Designing a minibinder against an HxlR family regulator

The target is a transcriptional regulator of the HxlR family from Negativicutes. Its binding site is a mostly helical surface of hydrophobic and charged side chains, together with a short strand and loops near the start of the chain.

Target sequence: MIHFDGKTYDCPFDCFLAVLKGKWRTDLLLALSAHPCHFRELQRTLPGISAKVLTENLRILERNHLMERREQDVPSGMVEYRLSPEGKQLVQVMEQINQWVERCLG

Starting minibinder, 84 residues: SERERRKRKMERKLRRIYKAVAKKNKERGGEIDLEEALKEFKELMLVLKELLEELGSSDVFELDREFFDRVLAEVKAELAAEAA

A model of the two together, with the target as the first chain:
Amino acid sequence: MIHFDGKTYDCPFDCFLAVLKGKWRTDLLLALSAHPCHFRELQRTLPGISAKVLTENLRILERNHLMERREQDVPSGMVEYRLSPEGKQLVQVMEQINQWVERCLG
Amino acid sequence: SERERRKRKMERKLRRIYKAVAKKNKERGGEIDLEEALKEFKELMLVLKELLEELGSSDVFELDREFFDRVLAEVKAELAAEAA
């Protein structure tokens, strides 16, 4: 039994797809893989995303240990978001699977 | 058993993917090394399993290297039999 975000999945592939589920999830992960970002940077990088939707996606990533927040000098409101080591590995796997799919099935 | 049901579900998904790649490769005239492509996907699934275990998905250990090796070997034999 495989668990992600309070839900159980029958197999690793279903769990992997659930981690990436959502209109913005993969684009958010890719944006964070390039460099650590502030909230407004992520909004600009993901055109059309609402603040509410971005906040919810960031919360999902954080509680599942794929992203970290840094709140140094917090009075400025300049929270930094970055991938955890596990989040970086997930993006690498995503990219390798995508390349494999393009080569083998595209 | 529930564990056995989960294994069969994963196995069915793997078989669909492997057969889809074989079909696509045949349509392209054998452009890719099929055996190497399927082995590469198997290794990606093992990496994914390890990552999910790191994130707290403890049940994933039942889908180990032996499981993936067996499914790949069976599909390879089936594909060889179909080509004959």

Every structure and binding outcome here comes from computation, not from measurement. Each step applies mutations to the template, meaning the best design so far. Mutations always belong to the binder, which meets the target through its first two helices and adjoining loops.

1. Problem: What happens with two conservative loop mutations, D59→E and L63→I? Solution: Predicted binding is about the same, so the template stays. Residue 59 trades a backbone hydrogen bond with target M1 for packing against it. L63 rests on target P12, whereas isoleucine only grazes P12 and C11.

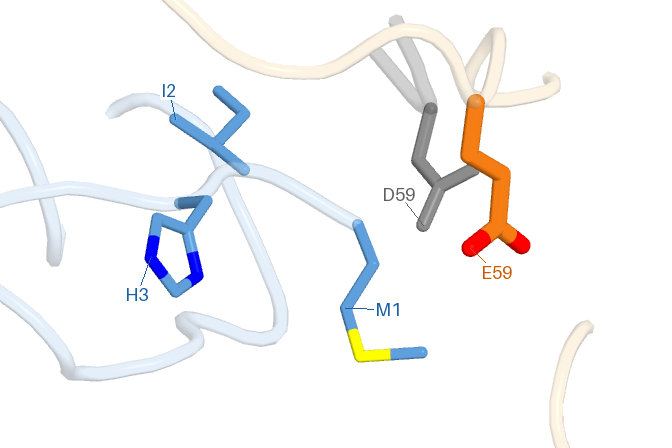
D59→E beside target M1, I2 and H3, with the old side chain gray, the new one orange and target residues blue. In every panel, a dashed line is a polar contact in that particular model; a bond that most other predictions lack is treated as absent in the text.

2. Problem: How does the binder respond to K13→E in helix 1 and L48→M in helix 2? Solution: The pair is predicted to diminish binding and is dropped. Residue 13 loses its salt bridge to target D14, which glutamate may repel. Methionine keeps leucine's contacts with target F16 and V93 and adds F13, but the binder shifts and its K9 stops packing against target D10.

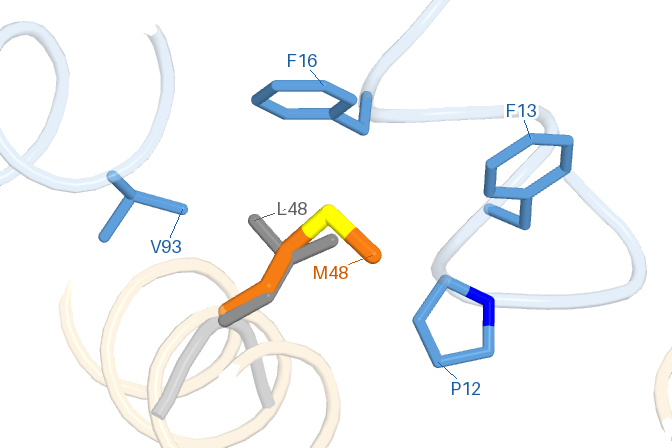
L48→M among target P12, F13, F16 and V93.

3. Problem: What follows from F41→V in helix 2 and D59→T in the loop? Solution: They are predicted to destabilize the complex greatly, and the binder cannot be placed reliably. In the template, F41 lies against target W100 and D59 bonds to target M1 through its backbone. Losing the aromatic ring is a plausible cause, though the two mutations are not separated.

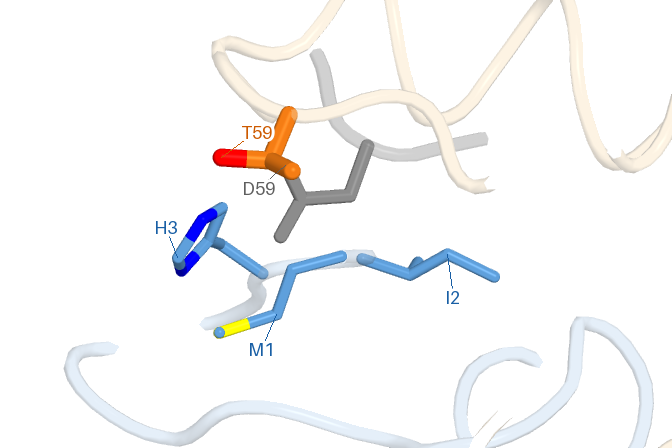
D59→T near target M1, I2 and H3.

4. Problem: What do A37→W and L44→H do in helix 2? Solution: This step is predicted to diminish binding sharply, leaving no dependable arrangement. The template's A37 backbone hydrogen-bonds to target W100, and L44 nestles against target Q96, I97 and W100. Tryptophan may crowd this close approach, while histidine brings polarity to a largely hydrophobic contact.

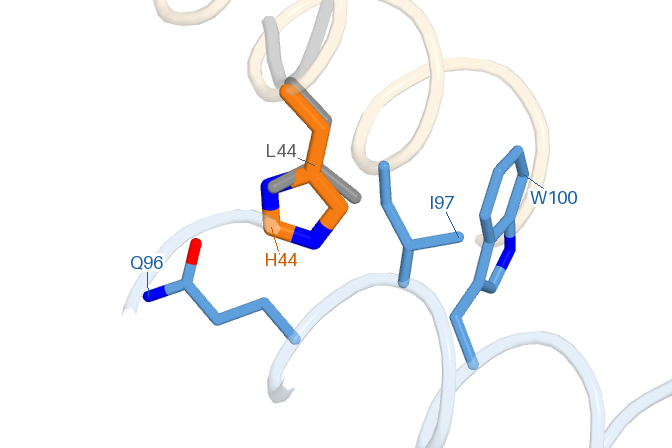
L44→H with target Q96, I97 and W100.

5. Problem: Suppose V47→S in helix 2 accompanies L63→I in the loop: what changes? Solution: Predicted binding hardly moves, and neither mutation is kept. Serine gives up valine's faint touch on target V93, and isoleucine again loosens the contact with target P12. Both contacts appear peripheral.

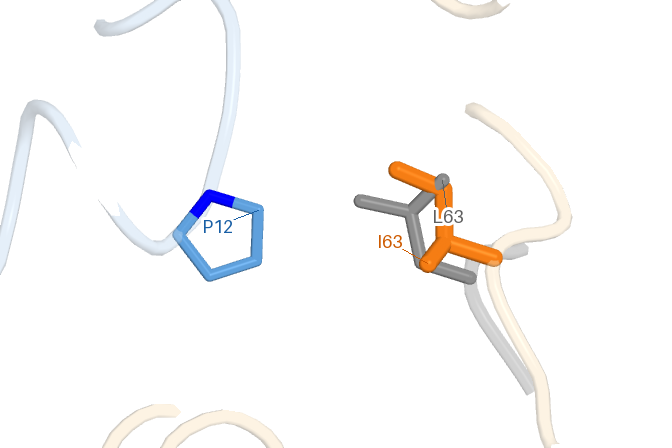
L63→I next to target P12.

6. Problem: What is the effect of S57→Y and L63→P, both in the loop after helix 2? Solution: The complex is predicted to be about as stable as before, and the template stands. Where serine has no lasting partner, tyrosine reaches target I2, H3, F4 and C15, while proline abandons target P12. Gain and loss may cancel, or both may matter little.

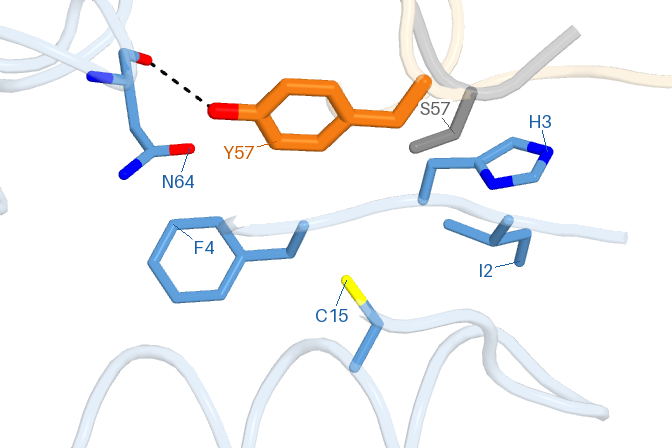
S57→Y with target I2, H3, F4 and C15.

7. Problem: How do two aromatic mutations fare, K9→Y in helix 1 and L51→F in helix 2? Solution: Together they are predicted to destabilize the complex. Residue 9 still lies against target D10 but exchanges that salt bridge for a hydrogen bond to target D14. Phenylalanine keeps leucine's partners, target E86, Q89 and L90. Elsewhere, binder R6 leaves target M1, and binder E54 moves away from the like charge of target E86. These mixed changes do not clearly explain the decline.

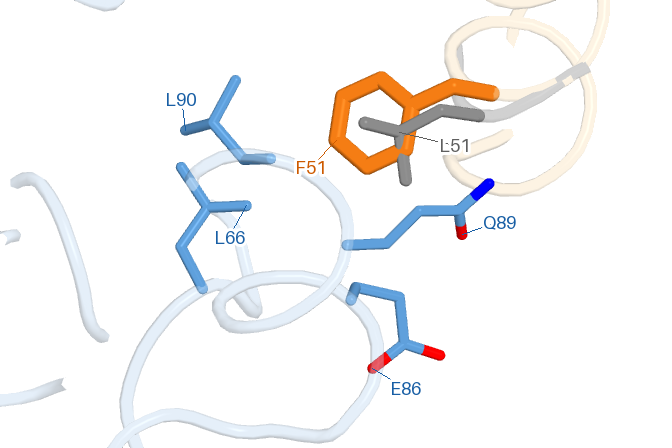
L51→F beside target L66, E86, Q89 and L90.

8. Problem: What comes of R6→M in helix 1 with A37→L in helix 2? Solution: They are predicted to diminish binding severely, and the binder's position becomes uncertain. The template's R6 leans on target M1 and D10. Methionine removes a positive charge near that aspartate, and leucine may be too bulky where the binder backbone approaches target W100.

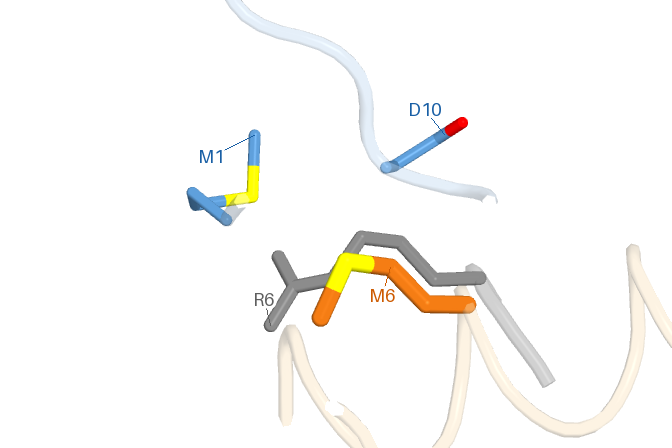
R6→M near target M1 and D10.

9. Problem: What if helix 2 takes L44→E and L48→Y? Solution: The pair is predicted to destabilize the complex greatly, with no trustworthy structure to inspect. Between them, the leucines cover target F16, V93, Q96, I97 and W100. Burying a carboxylate and a large, hydroxyl-bearing ring on this mostly nonpolar surface is probably costly.

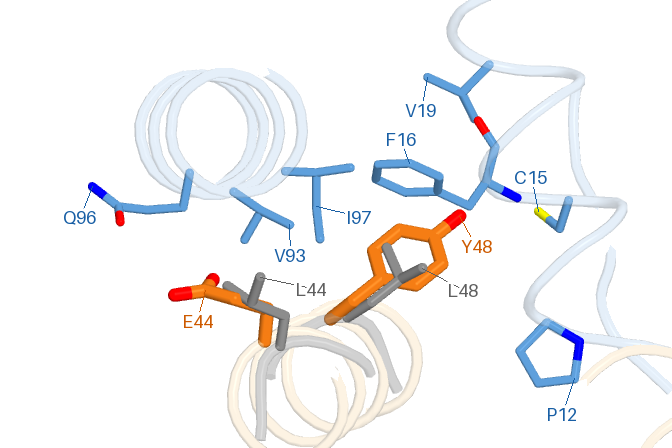
L48→Y and L44→E with target F16, V93, Q96 and I97.

10. Problem: How do E40→D and L48→R in helix 2 affect the interface? Solution: They are predicted to diminish binding steeply, and no convincing placement emerges. Aspartate may be too short to keep E40's salt bridge with target R103. Arginine puts a charge where leucine meets target F16 and V93, which offer nothing to balance it.

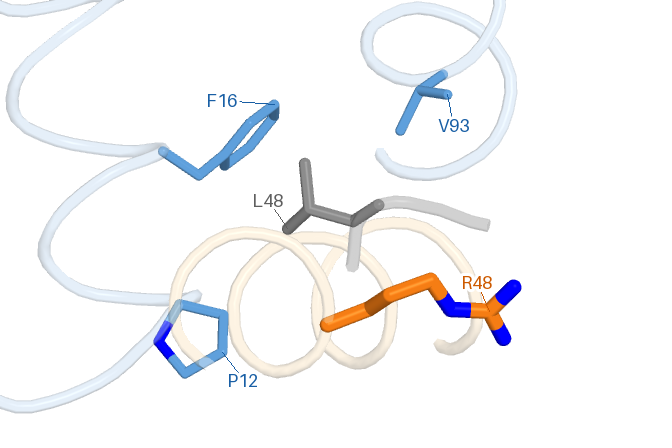
L48→R laid onto the template's pose, with target P12, F16 and V93.

11. Problem: What about F41→K and L51→I, also in helix 2? Solution: This step is predicted to destabilize the complex severely, so its new contacts cannot be read. Lysine substitutes a flexible, charged chain for the ring against target W100, a likely penalty. Isoleucine's different branching could also disturb the fit against target E86, Q89 and L90.

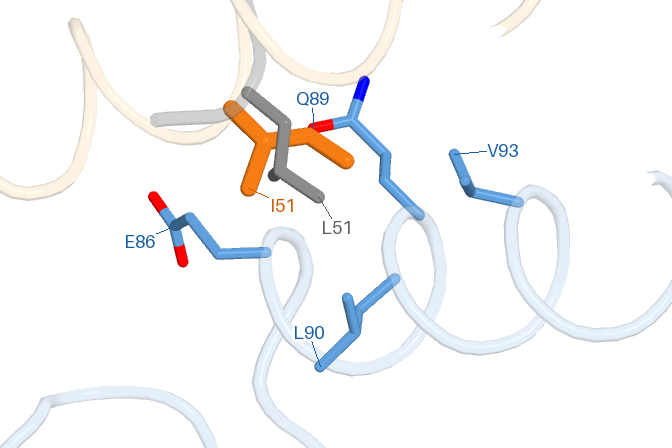
L51→I among target E86, Q89, L90 and V93.

12. Problem: What results from A37→V and F41→D, one helical turn apart? Solution: They are predicted to diminish binding greatly, without a reliable bound structure. Both original residues engage target W100, A37 by its backbone and F41 by packing. Valine adds bulk and favors helices less than alanine, and aspartate is probably a poor partner for the tryptophan's broad ring.

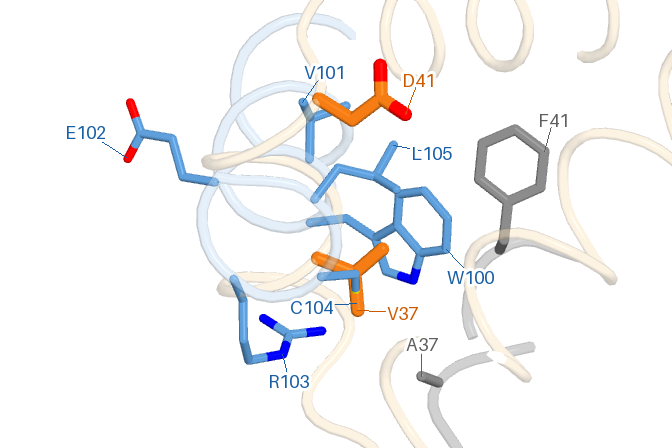
A37→V and F41→D laid onto the template's pose, with target W100 through L105.

13. Problem: How does K13→I in helix 1 combine with A37→G in helix 2? Solution: The combination is predicted to destabilize the complex strongly. Isoleucine forfeits the salt bridge and merely brushes target C11, F13 and D14. Glycine preserves the backbone hydrogen bond to target W100, but its flexibility may weaken the helix. Either mutation could be responsible.

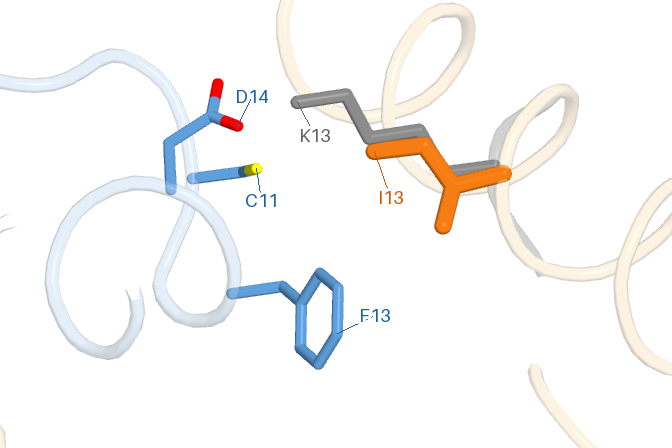
K13→I beside target C11, F13 and D14.

14. Problem: What happens with F41→I in helix 2 and S57→T in the loop? Solution: They are predicted to diminish binding sharply, leaving the binder's placement unresolved. S57 has no persistent target contact in the template, so suspicion falls on position 41. Hydrophobicity alone may not replace a flat ring against target W100.

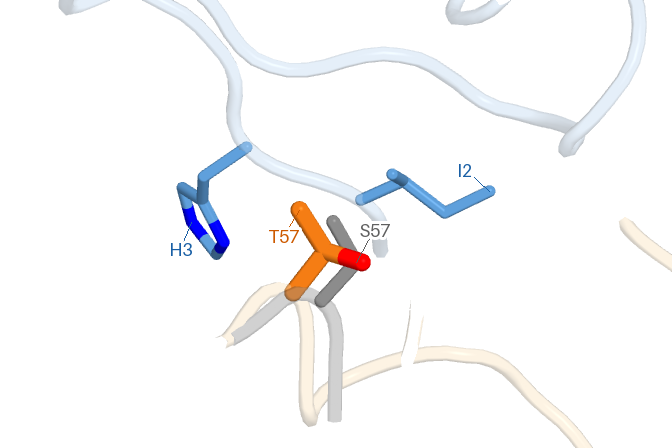
S57→T near target I2 and H3.

15. Problem: With the starting design still the template, what do L48→I and E54→R do in helix 2? Solution: They are predicted to boost binding, and this design becomes the template. Isoleucine retains target F16 and V93 and adds P12. Arginine hydrogen-bonds to target Q89 and removes a negative charge near target E86, probably relieving repulsion. Binder V47 settles against target V93, and target M1 gains a backbone bond to binder S58 while losing binder R6. Neither mutation can claim the gain alone.

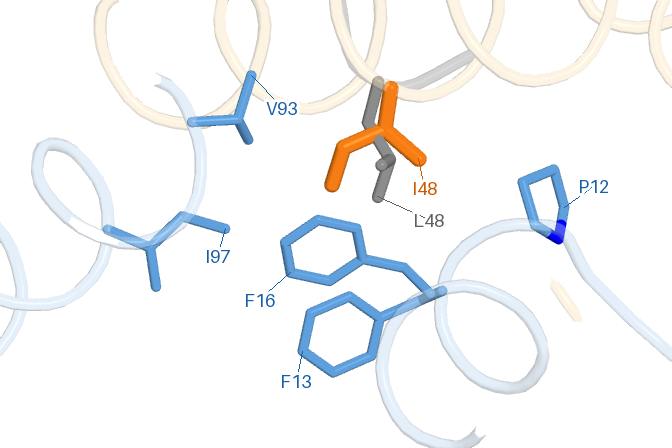
L48→I among target P12, F13, F16, V93 and I97.

16. Problem: How does this template respond to K9→Y in helix 1 and S57→T in the loop? Solution: The pair is predicted to stabilize the complex, and both are carried forward. Tyrosine gives up lysine's salt bridge to target D10, but lies across D10 and C11 and hydrogen-bonds to D14. Serine here touches target I2 and bonds to the H3 backbone, whereas threonine pairs with H3 backbone to backbone. The bond to target M1 passes from binder S58 to D59. Both mutations appear in earlier losing steps, which suggests that their partners or the template matter.

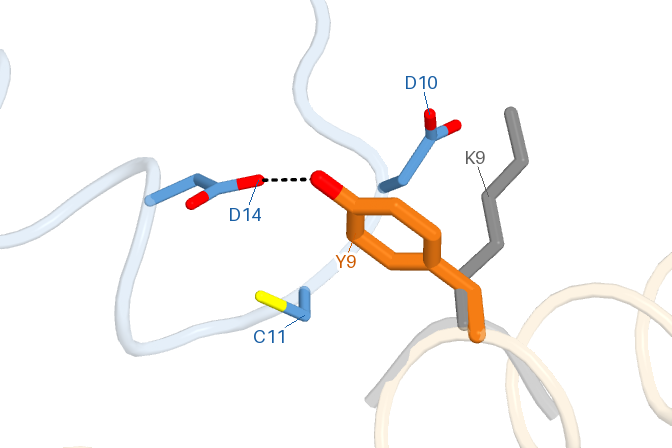
K9→Y with target D10, C11 and D14.

17. Problem: What follows from K13→R in helix 1 and E40→R in helix 2? Solution: They are predicted to diminish binding greatly. R13 keeps the salt bridge to target D14 but loses the packing against C11. R40 still touches target W100 and bonds to Q96, yet no longer pairs with target R103. The charge reversal is a plausible cause, although binder E36 takes over that bridge, so the contacts only partly explain so large a loss.

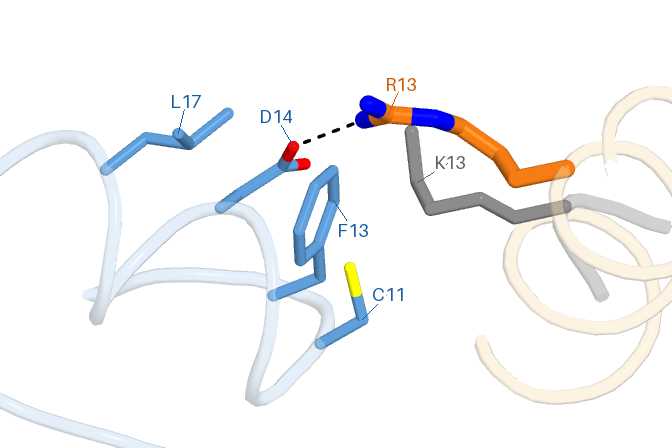
K13→R beside target C11, F13, D14 and L17.

18. Problem: What if L52→A and L55→F redistribute bulk at the end of helix 2? Solution: The exchange is predicted to destabilize the complex. Residue 52 keeps target P12 but swaps C15 for I2. Residue 55 keeps target L66 and gains C15 while losing H65 and E86. Binder D59 also loses its backbone bond to target M1. The two leucines seem to match this surface better.

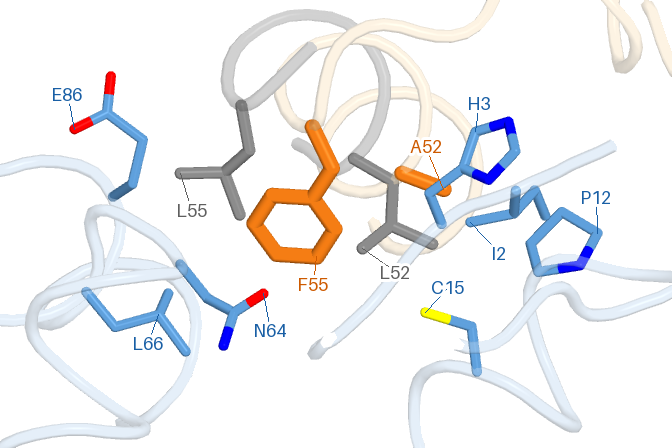
L55→F and L52→A with target I2, P12, C15, L66 and E86.

19. Problem: What do I48→W and L52→F bring to helix 2? Solution: They are predicted to diminish binding severely. Tryptophan keeps isoleucine's partners, adds target V19 and L90, and bonds to the P12 backbone. Phenylalanine keeps target C15 and trades P12 for I2, F4 and L90. Other packing appears too, but binder K13, V47 and K49 lose their hold on target C11, V93 and P12, respectively. The large rings may distort the fit even as they touch more of the target.

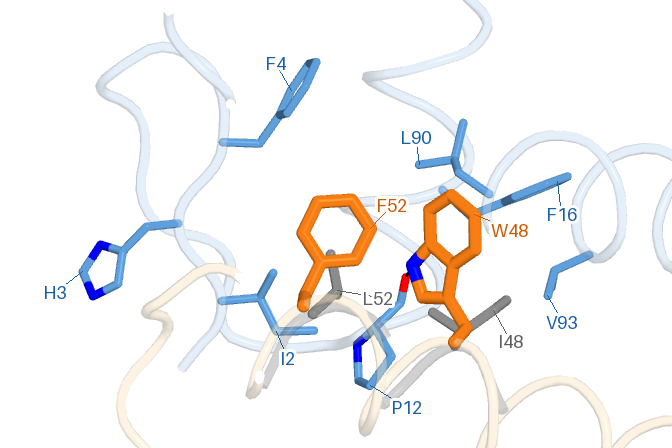
I48→W and L52→F among target I2, F4, P12, F16, L90 and V93.

The best design is the template from step 16. Together, its mutations K9→Y, L48→I, E54→R and S57→T are predicted to boost binding over the starting design, and its interface is modelled with confidence.

Final minibinder: SERERRKRYMERKLRRIYKAVAKKNKERGGEIDLEEALKEFKELMLVIKELLERLGTSDVFELDREFFDRVLAEVKAELAAEAA

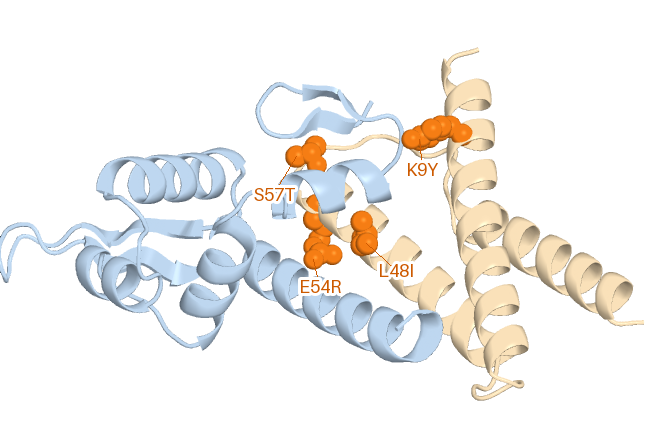
The whole final complex, with the target pale blue, the binder pale orange and side chains that differ from the start as orange spheres.

What does this target want from a binder? Since the mutations come in pairs, preferences at single positions are inferences. The predictions favor a hydrophobic face on helix 2: alanine at 37 and phenylalanine at 41 beside target W100, leucine at 44 against target Q96 and I97, and isoleucine or leucine at 48 against target F16 and V93. Leucines at 51, 52 and 55 extend that face.

Around this core, the predictions favor lysine at 13 for target D14, glutamate at 40 for target R103, and arginine at 54 near target E86 and Q89. Tyrosine at 9 and threonine at 57 suit this setting together, with the loop making backbone bonds to target M1 and H3, while positions 47 and 63 appear tolerant. The designs predicted to bind best avoid charges in the core, reversed salt bridges, replacement of A37 or F41, and large rings where medium aliphatic side chains already fit.